# Minibinder design against an S26 family signal peptidase

The target is an S26 family signal peptidase, or possibly one domain of it.

Target sequence: MGMLDAMAARVVAGATVEFKPTGSSMIPLIRSRQSVKVAPVDPSKLQVGDIVLARVHGSVYLHLVSALDVPGGRVQISNNRGQVNGWTGHDRVFGICVSVDGVTRPGAEGKMRTPEGEPQDR

Starting binder: QSVEERRRRRFRRIAERLLRLVKRLGRKYGGDSRAFQEAEWQLKLLLKQLENGEVDFEEIARIARETFRYIRKFLRKVYKKHGLKPPLQ

Backbone model:
């Protein structure tokens, strides 16, 4: 149903998507009506502070990586208001925000997944 | 020139000054610190939005105030951590 679920499906299929998310949980990093670009990500390259499109406890969020469990292959997802959504595995981190209103996020380009025979689009 | 144009130029000048300061402090104290990179990014985002005439002025003023509040809070932490006085009296 939600916009983020639809975008996640496209990113899982290998697309880079551009859309305008809603809500206030990521202010001032992302505001309503700002255009975000989200690309497929290599989760092994994630760092604290990256903004990712990820599923936690059944819900899809466009939120911050707030902690890493490198040996366990997991990341903690939090909003920008100090509230933790939870830990999730690399297989549930679909994409990384590469820009907001065309302004490139620090370090995001080096974390994009290189397409190697993209999955068939559904 | 309109009141809005003068106020946009003022916001731009403030943002540019803060960006230079964040960059200078980052070189001296931060190395490749993600916190300094994030502060620079937010100022660059604001400067981009100030160039965009499509954004309503009340909206851009709100964005500028929120950005400056974040940056000033960040800078206070940097000054406290390194035993410095704020450069703006």
């Amino acid at each position: 149903m939600g916009m983020l679920d639809a975008m996640a499906a496209r990113v899982v299929a290998g697309a880079t998507v551009e859309f305008k998310p809603t809500g206030s949980s990521m202010i001032p990093l992302i505001r309503s009506r700002q255009s975000v670009k989200v690309a497929p990500v290599d989760p092994s390259k994630l760092q604290v502070g990256d903004i990712v499109l990820a599923r936690v406890h059944g819900s899809v969020y466009l939120h911050l990586v707030s902690a890493l469990d490198v040996p366990g292959g997991r990341v903690q997802i939090s909003n920008n208001r100090g509230q933790v959504n939870g830990w999730t595995g690399h297989d549930r981190v679909f994409g990384i925000c590469v820009s907001v209103d065309g302004v490139t996020r620090p370090g995001a380009e080096g974390k994009m997944r290189t397409p190697e025979g993209e999955p068939q689009d559904r | 020139q309109s009141v809005e144009e003068r106020r946009r130029r003022r916001f731009r000048r403030i943002a540019e000054r803060l960006l230079r300061l964040v960059k200078r402090l980052g070189r001296k104290y931060g190395g490749d610190s993600r916190a300094f990179q994030e502060a620079e990014w937010q100022l660059k985002l604001l400067l981009k939005q100030l160039e965009n005439g499509e954004v309503d002025f009340e909206e851009i003023a709100r964005i500028a105030r929120e950005t400056f509040r974040y940056i000033r809070k960040f800078l206070r932490k940097v000054y406290k951590k390194h035993g410095l006085k704020p450069p703006l009296q």

All structures here are modelled, and every effect on binding is a prediction drawn from them, not a measurement.

1. Mutating binder glutamine 37 to tyrosine is predicted to impair binding severely. Gln37, in the binder's second helix, rests against target Pro106, and the tyrosine does the same. The ring may be too bulky for this spot, but the contacts do not explain the loss. The starting design stays.

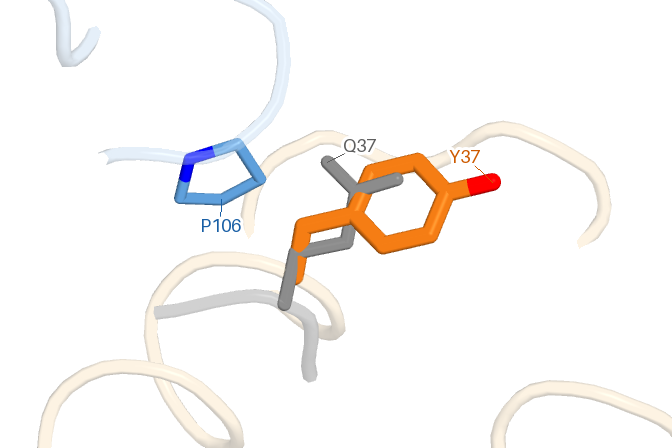
Glutamine 37 to tyrosine beside target Pro106, with the old side chain gray, the new one orange and target residues blue. In every panel, a dashed line is a polar contact in that particular model; the text goes by what most predictions agree on, which may be fewer bonds.

2. The glutamine 42 to leucine mutant has increased predicted affinity. In the second helix, Gln42 touches target Leu29, while leucine reaches Pro28 as well. A nonpolar side chain probably suits this hydrophobic stretch of loop better than an amide does. This becomes the best design so far.

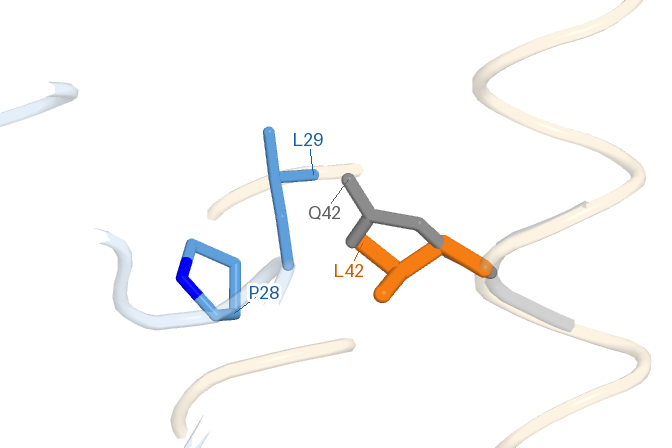
Glutamine 42 to leucine, with target Pro28 and Leu29.

3. A mutant combining glutamate 38 to leucine, leucine 42 to serine, glutamate 66 to leucine and tyrosine 70 to phenylalanine shows a large loss in computed affinity. No reliable bound arrangement emerges. Beforehand, binder Glu38 and Glu66 form salt bridges with target Arg105 and Arg31 respectively, Leu42 covers target Pro28 and Leu29, and Tyr70 touches that same proline. Removing acids and hydrophobic bulk together may be too much, though no single mutation can be blamed. All are dropped.

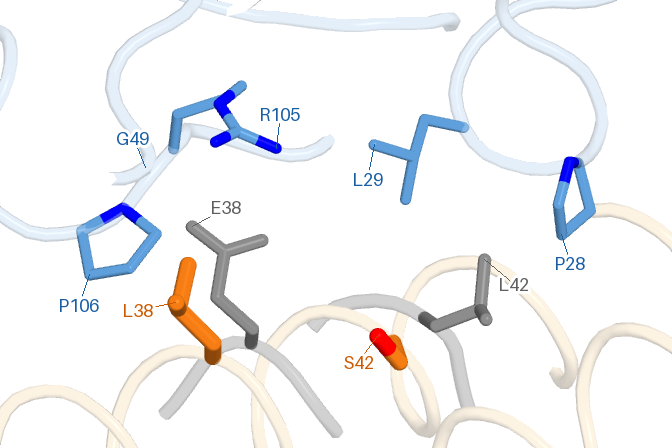
Glutamate 38 to leucine and leucine 42 to serine, with target Pro28, Leu29 and Arg105.

4. For arginine 62 to glutamate, the predicted change in binding is an increase. Arg62, in the binder's third helix, has no lasting contact, whereas glutamate forms a salt bridge with target Arg31. Binder Glu59 also engages Arg31 through a backbone hydrogen bond, and Glu66 trades its bridge to that arginine for contact with target Pro28. Binder Leu42 and Ile63 lose some packing. An acid likely suits this positively charged surface, and Glu62 is carried forward.

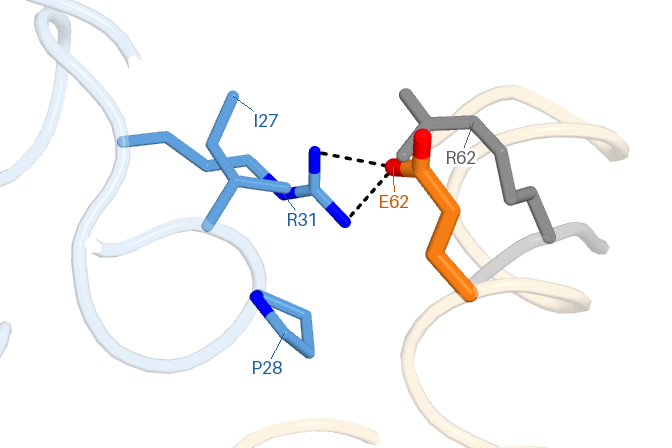
Arginine 62 to glutamate, with the old binder laid onto the new pose near target Ile27, Pro28 and Arg31.

5. With leucine 45 changed to methionine, predicted affinity holds steady. Leu45, in the second helix, lies against target Val103, and methionine extends to Val100 too. Either flexible, nonpolar side chain seems adequate for these valines, and the extra reach brings no clear benefit. Leu45 stays.

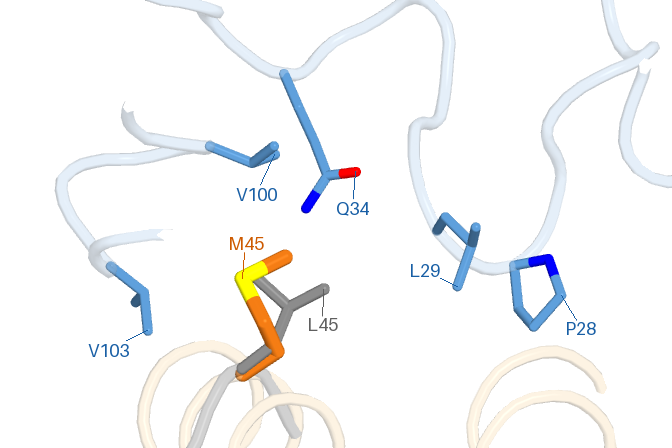
Leucine 45 to methionine, with target Val100 and Val103.

6. The binder with arginine 34 to tyrosine, glutamate 38 to aspartate, glutamate 54 to glutamine and isoleucine 63 to phenylalanine is predicted to fall far short of the best design so far. Tyr34 hydrogen-bonds to target Gln47 and Lys111, but gives up the arginine's salt bridge to Asp50 and its hydrogen bond to the Gly49 backbone. Asp38 still pairs with target Arg105. Gln54, in a binder loop, loses a backbone hydrogen bond to target Arg33, while Phe63 settles against target Arg31. The missing Asp50 bridge is one plausible cause among several, and nothing is kept.

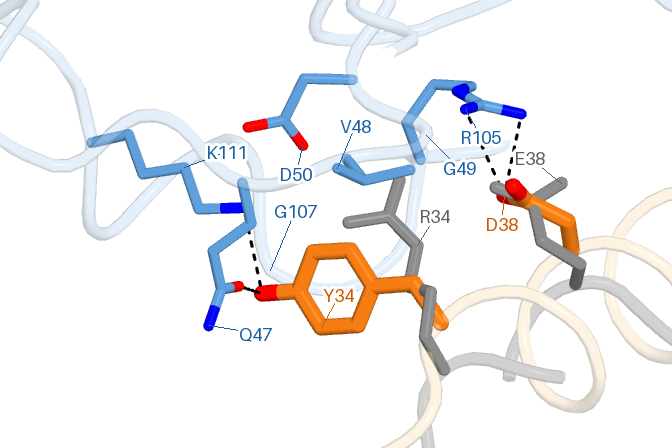
Arginine 34 to tyrosine and glutamate 38 to aspartate, with target Gln47, Gly49, Asp50, Arg105 and Lys111.

7. Together, glutamate 38 to aspartate, glutamine 49 to leucine, glutamate 59 to arginine and glutamate 62 to serine are expected to weaken binding greatly. Asp38 retains the bridge to target Arg105, and Leu49 loses only glancing contacts. Arg59 hydrogen-bonds to the backbone of target Ser32, but puts a positive charge beside Arg33, where glutamate had a salt bridge. Ser62 loses the bridge to target Arg31, although binder Glu66 picks it up. Poorer charge matching is a reasonable but unisolated explanation. The mutant is set aside.

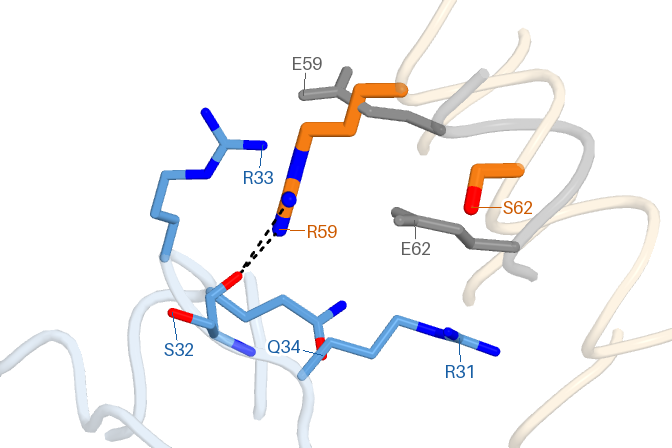
Glutamate 59 to arginine and glutamate 62 to serine, with the old binder laid onto the new pose near target Arg31, Ser32 and Arg33.

8. The mutant carrying glutamate 38 to alanine, leucine 45 to valine, glutamate 59 to proline and glutamate 62 to methionine has sharply decreased predicted affinity. Its placement on the target is too uncertain to read contacts from. The replaced glutamates had paired with target Arg105, Arg33 and Arg31 respectively, and Leu45 had touched target Val103. Lost charge pairing, a shorter side chain at 45 and a proline in the third helix could each contribute. None is retained.

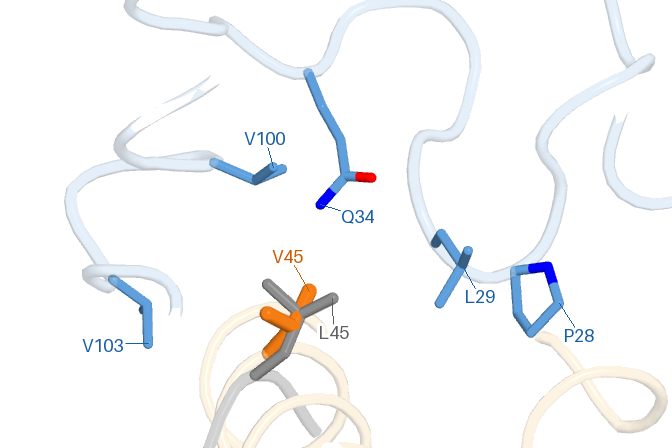
Leucine 45 to valine, with target Leu29, Val100 and Val103.

9. Leucine 45 to tyrosine gives a large loss in modelled affinity. The tyrosine leaves target Val103, lies against Val100 and Gln34, and hydrogen-bonds to the latter. Binder Leu42 comes off target Leu29, and binder Glu59 switches its salt bridge from target Arg33 to Arg31. Since methionine is tolerated here, the rigid, polar-tipped ring probably disturbs the surrounding hydrophobic fit. Leu45 remains.

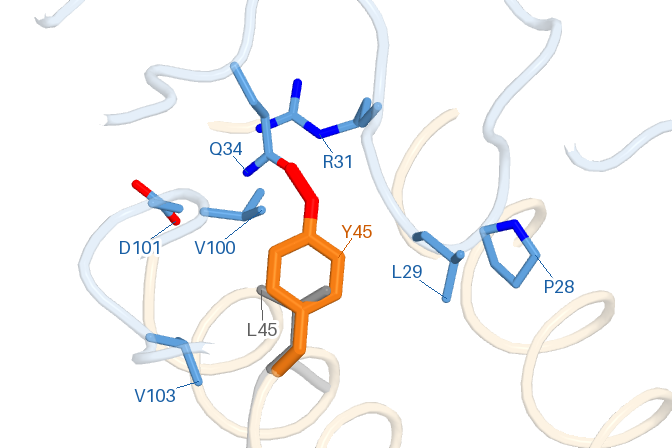
Leucine 45 to tyrosine, with target Leu29, Gln34, Val100 and Val103.

10. For isoleucine 63 to arginine, the computed change in binding is a decrease. Ile63, in the third helix, only grazes target Pro28 and Arg31. The new arginine lies against Arg31, bringing like charges together, and binder Glu59 loses its hold on that residue. Repulsion is the likely cause, in keeping with the benefit of removing the arginine at 62. The mutation is dropped.

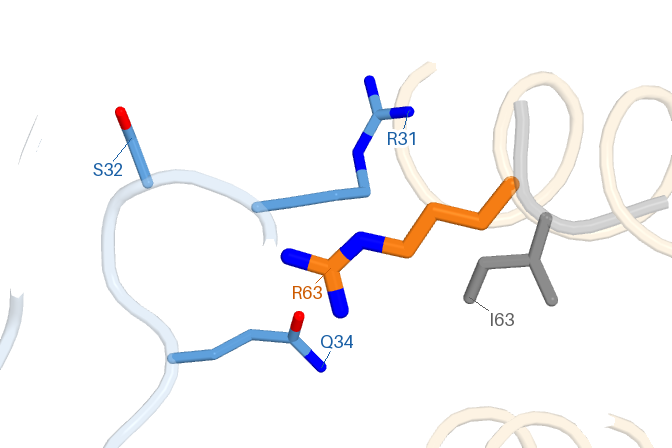
Isoleucine 63 to arginine, with the old binder laid onto the new pose near target Arg31, Ser32 and Gln34.

11. When glutamate 66 becomes methionine, expected affinity stays about level. Glu66, in the third helix, touches target Pro28 and hydrogen-bonds to Asn80, while methionine lies across Ile27 and Pro28. Binder Gln49 gains hydrogen bonds to target Arg31 and Gln34, but binder Glu62 loses its Arg31 bridge. The gains and losses may simply cancel, and Glu66 stays.

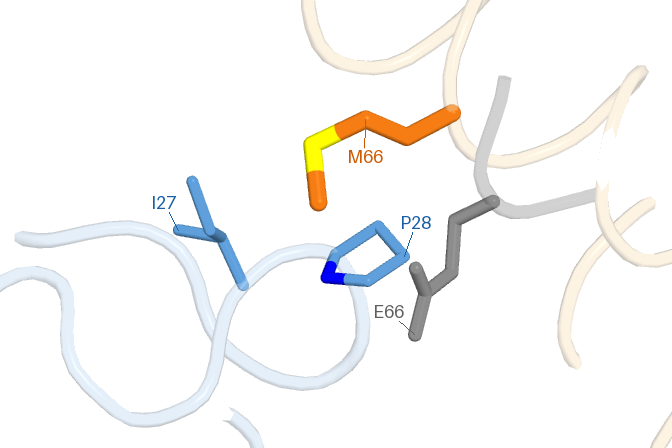
Glutamate 66 to methionine, with the old binder laid onto the new pose near target Ile27 and Pro28.

12. The binder with aspartate 32 to lysine, glutamine 37 to lysine, glycine 53 to proline and isoleucine 63 to valine is predicted to outbind the best design so far. Binder loop positions 32 and 53 make no lasting target contact before or after, and Lys37 rests on target Pro106 as glutamine did. Val63 sits against target Pro28 and Arg31, which isoleucine only brushed. Binder Leu42 regains target Pro28, and binder Arg34 and Gln49 add hydrogen bonds to target Gln47 and Arg31 respectively, while a few other contacts lapse. Closer seating by valine or a stiffer loop from proline could help, but the credit cannot be divided. All four mutations are carried forward.

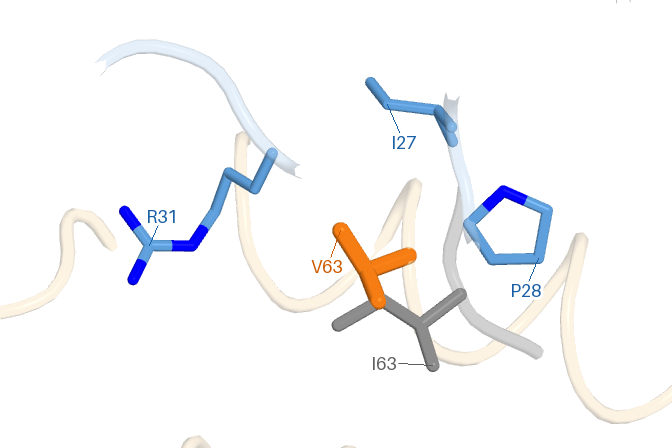
Isoleucine 63 to valine, with the old binder laid onto the new pose near target Ile27, Pro28 and Arg31.

13. Tryptophan 41 to phenylalanine is predicted to make little difference to binding. Trp41, in the second helix, nestles among target Leu29, Val100, Val103, Arg105 and Pro106, and hydrogen-bonds to the backbone of Val103 and Thr104. Phenylalanine covers the same residues, plus Thr104, without those bonds. The aromatic surface therefore appears to matter more than the hydrogen bonding. Trp41 stays.

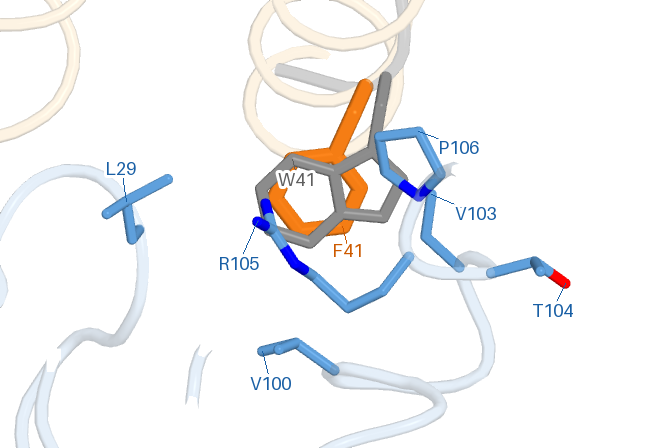
Tryptophan 41 to phenylalanine, with target Leu29, Val100, Val103, Thr104, Arg105 and Pro106.

14. The tryptophan 41 to valine mutant has decreased computed affinity. Of the tryptophan's partners, valine reaches only target Val103 and Pro106, and binder Glu38 loses its salt bridge to target Arg105. Set beside the phenylalanine result, this suggests that a hydrophobic residue here must also be large enough to fill the site. Valine is not adopted.

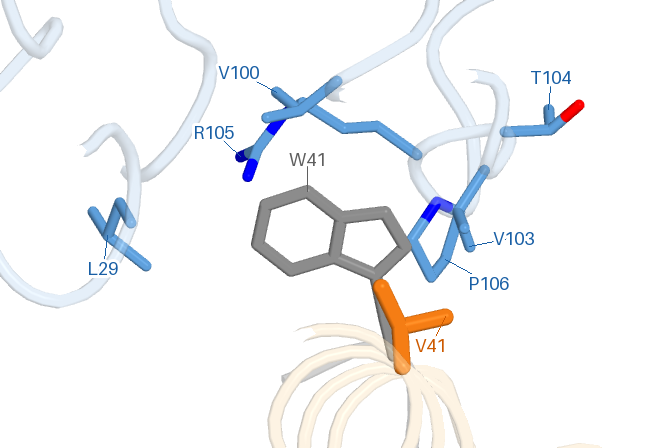
Tryptophan 41 to valine, with target Leu29, Val100, Val103, Arg105 and Pro106.

15. Glutamate 51 to alanine produces no appreciable change in predicted affinity. Neither side chain at this second-helix position keeps in contact with the target, so the charge appears to contribute little. The best design so far is unchanged.

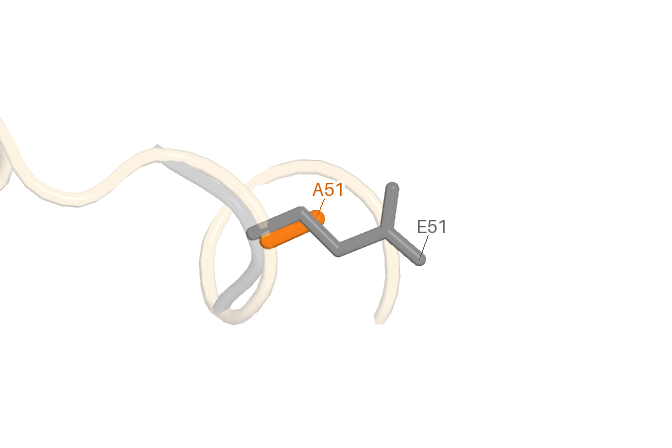
Glutamate 51 to alanine, with no target residue near enough to draw.

16. For lysine 48 to valine, the modelled change in binding is essentially none. Lys48, in the second helix, lies along target Asp101 and hydrogen-bonds to its backbone, whereas valine touches target Val103. A small nonpolar contact apparently substitutes for the polar one. Lys48 is retained.

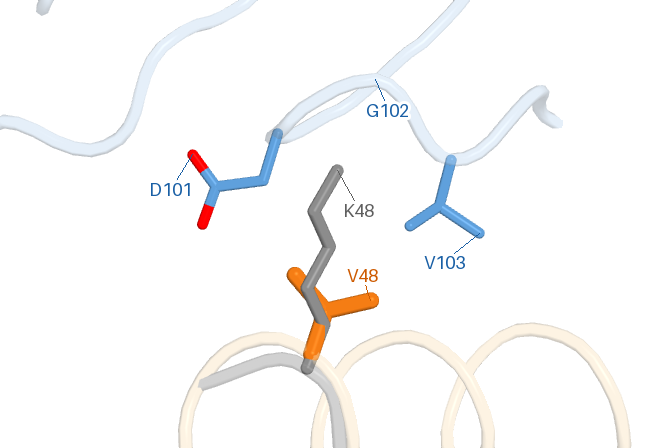
Lysine 48 to valine, with target Asp101, Gly102 and Val103.

17. With glutamate 66 changed to glutamine, predicted affinity again holds steady. Both side chains rest on target Ile27 and Pro28. Binder Glu62, which by now touches target Ile27 and pairs with Arg81, loses those contacts, while binder Glu59 moves against target Arg31. As with methionine, position 66 seems not to need a charge. Glu66 stays.

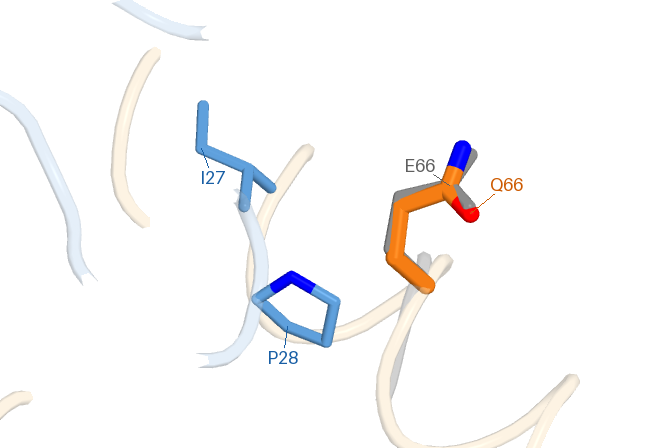
Glutamate 66 to glutamine, with target Ile27 and Pro28.

18. The binder with lysine 44 to arginine is expected to match the best design so far. Both residues merely skim target Val103 from the second helix, so exchanging one long, basic side chain for another probably alters little. Lys44 remains.

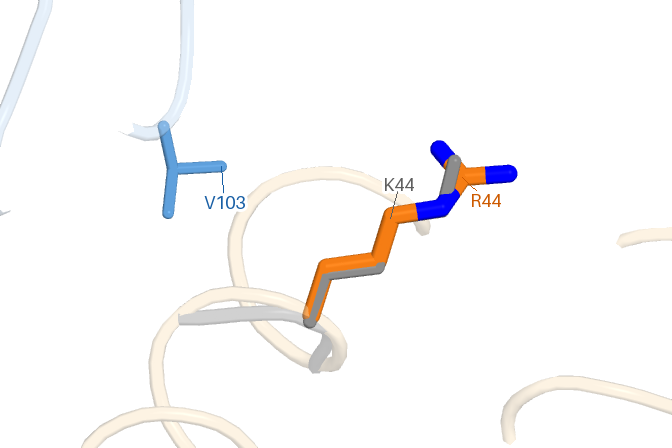
Lysine 44 to arginine, with target Val103.

19. Lysine 37 to proline is predicted to leave binding about the same. Proline keeps the contact with target Pro106. It can disrupt a helix, but may be tolerated this near the start of one. The lysine's charge thus looks dispensable, and the mutation is not kept.

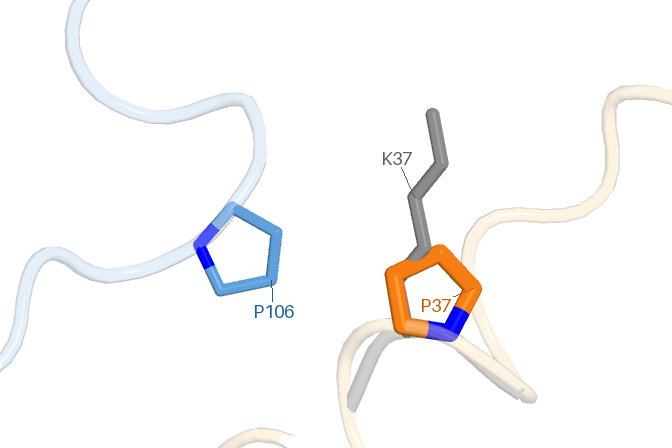
Lysine 37 to proline, with target Pro106.

The best design overall is mutant 12, which carries Lys32, Lys37, Leu42, Pro53, Glu62 and Val63. It is predicted to bind far better than the starting design, and its interface is modelled with confidence.

Final binder: QSVEERRRRRFRRIAERLLRLVKRLGRKYGGKSRAFKEAEWLLKLLLKQLENPEVDFEEIAEVARETFRYIRKFLRKVYKKHGLKPPLQ

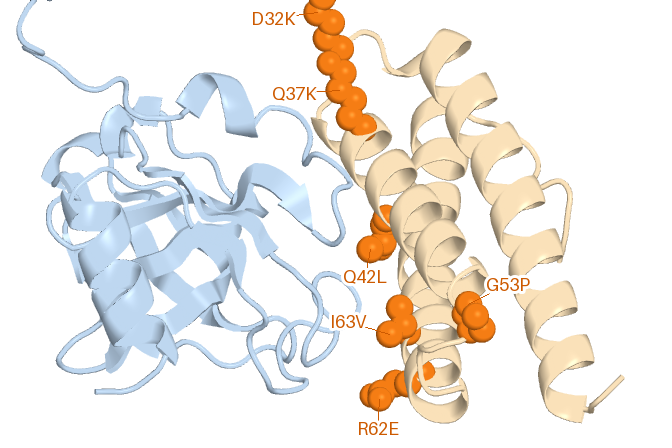
The whole final complex, with the target pale blue, the binder pale orange and side chains that differ from the start as orange spheres.

The predictions favor a hydrophobic center on the binder's second helix. Position 41 needs a large aromatic side chain, tryptophan or phenylalanine, against target Leu29, Val100, Val103 and Pro106. Leucine suits 42, over target Pro28 and Leu29, and leucine or methionine suits 45, beside the target valines. On the third helix, valine at 63 fits against target Pro28 and Arg31, though its benefit is never isolated.

Around this center, the models favor complementary charges. Binder Glu38 pairs with target Arg105, Glu59 with target Arg33, and Arg34 with target Asp50. Glu62 pairs first with target Arg31 and finally with Arg81. Only the acid at 62 is tested alone, and its particular salt bridges can lapse without evident cost, so the general charge match may matter more than any one pairing. Binder positions 44, 48, 51 and 66 accept the single substitutions tried, and 37 accepts glutamine, lysine or proline.

The predictions argue against tyrosine at 37 or 45, a residue as small as valine at 41, and arginine at 62 or 63, near target Arg31. They also advise caution in removing several interface acids at once, since every such mutant fares far worse.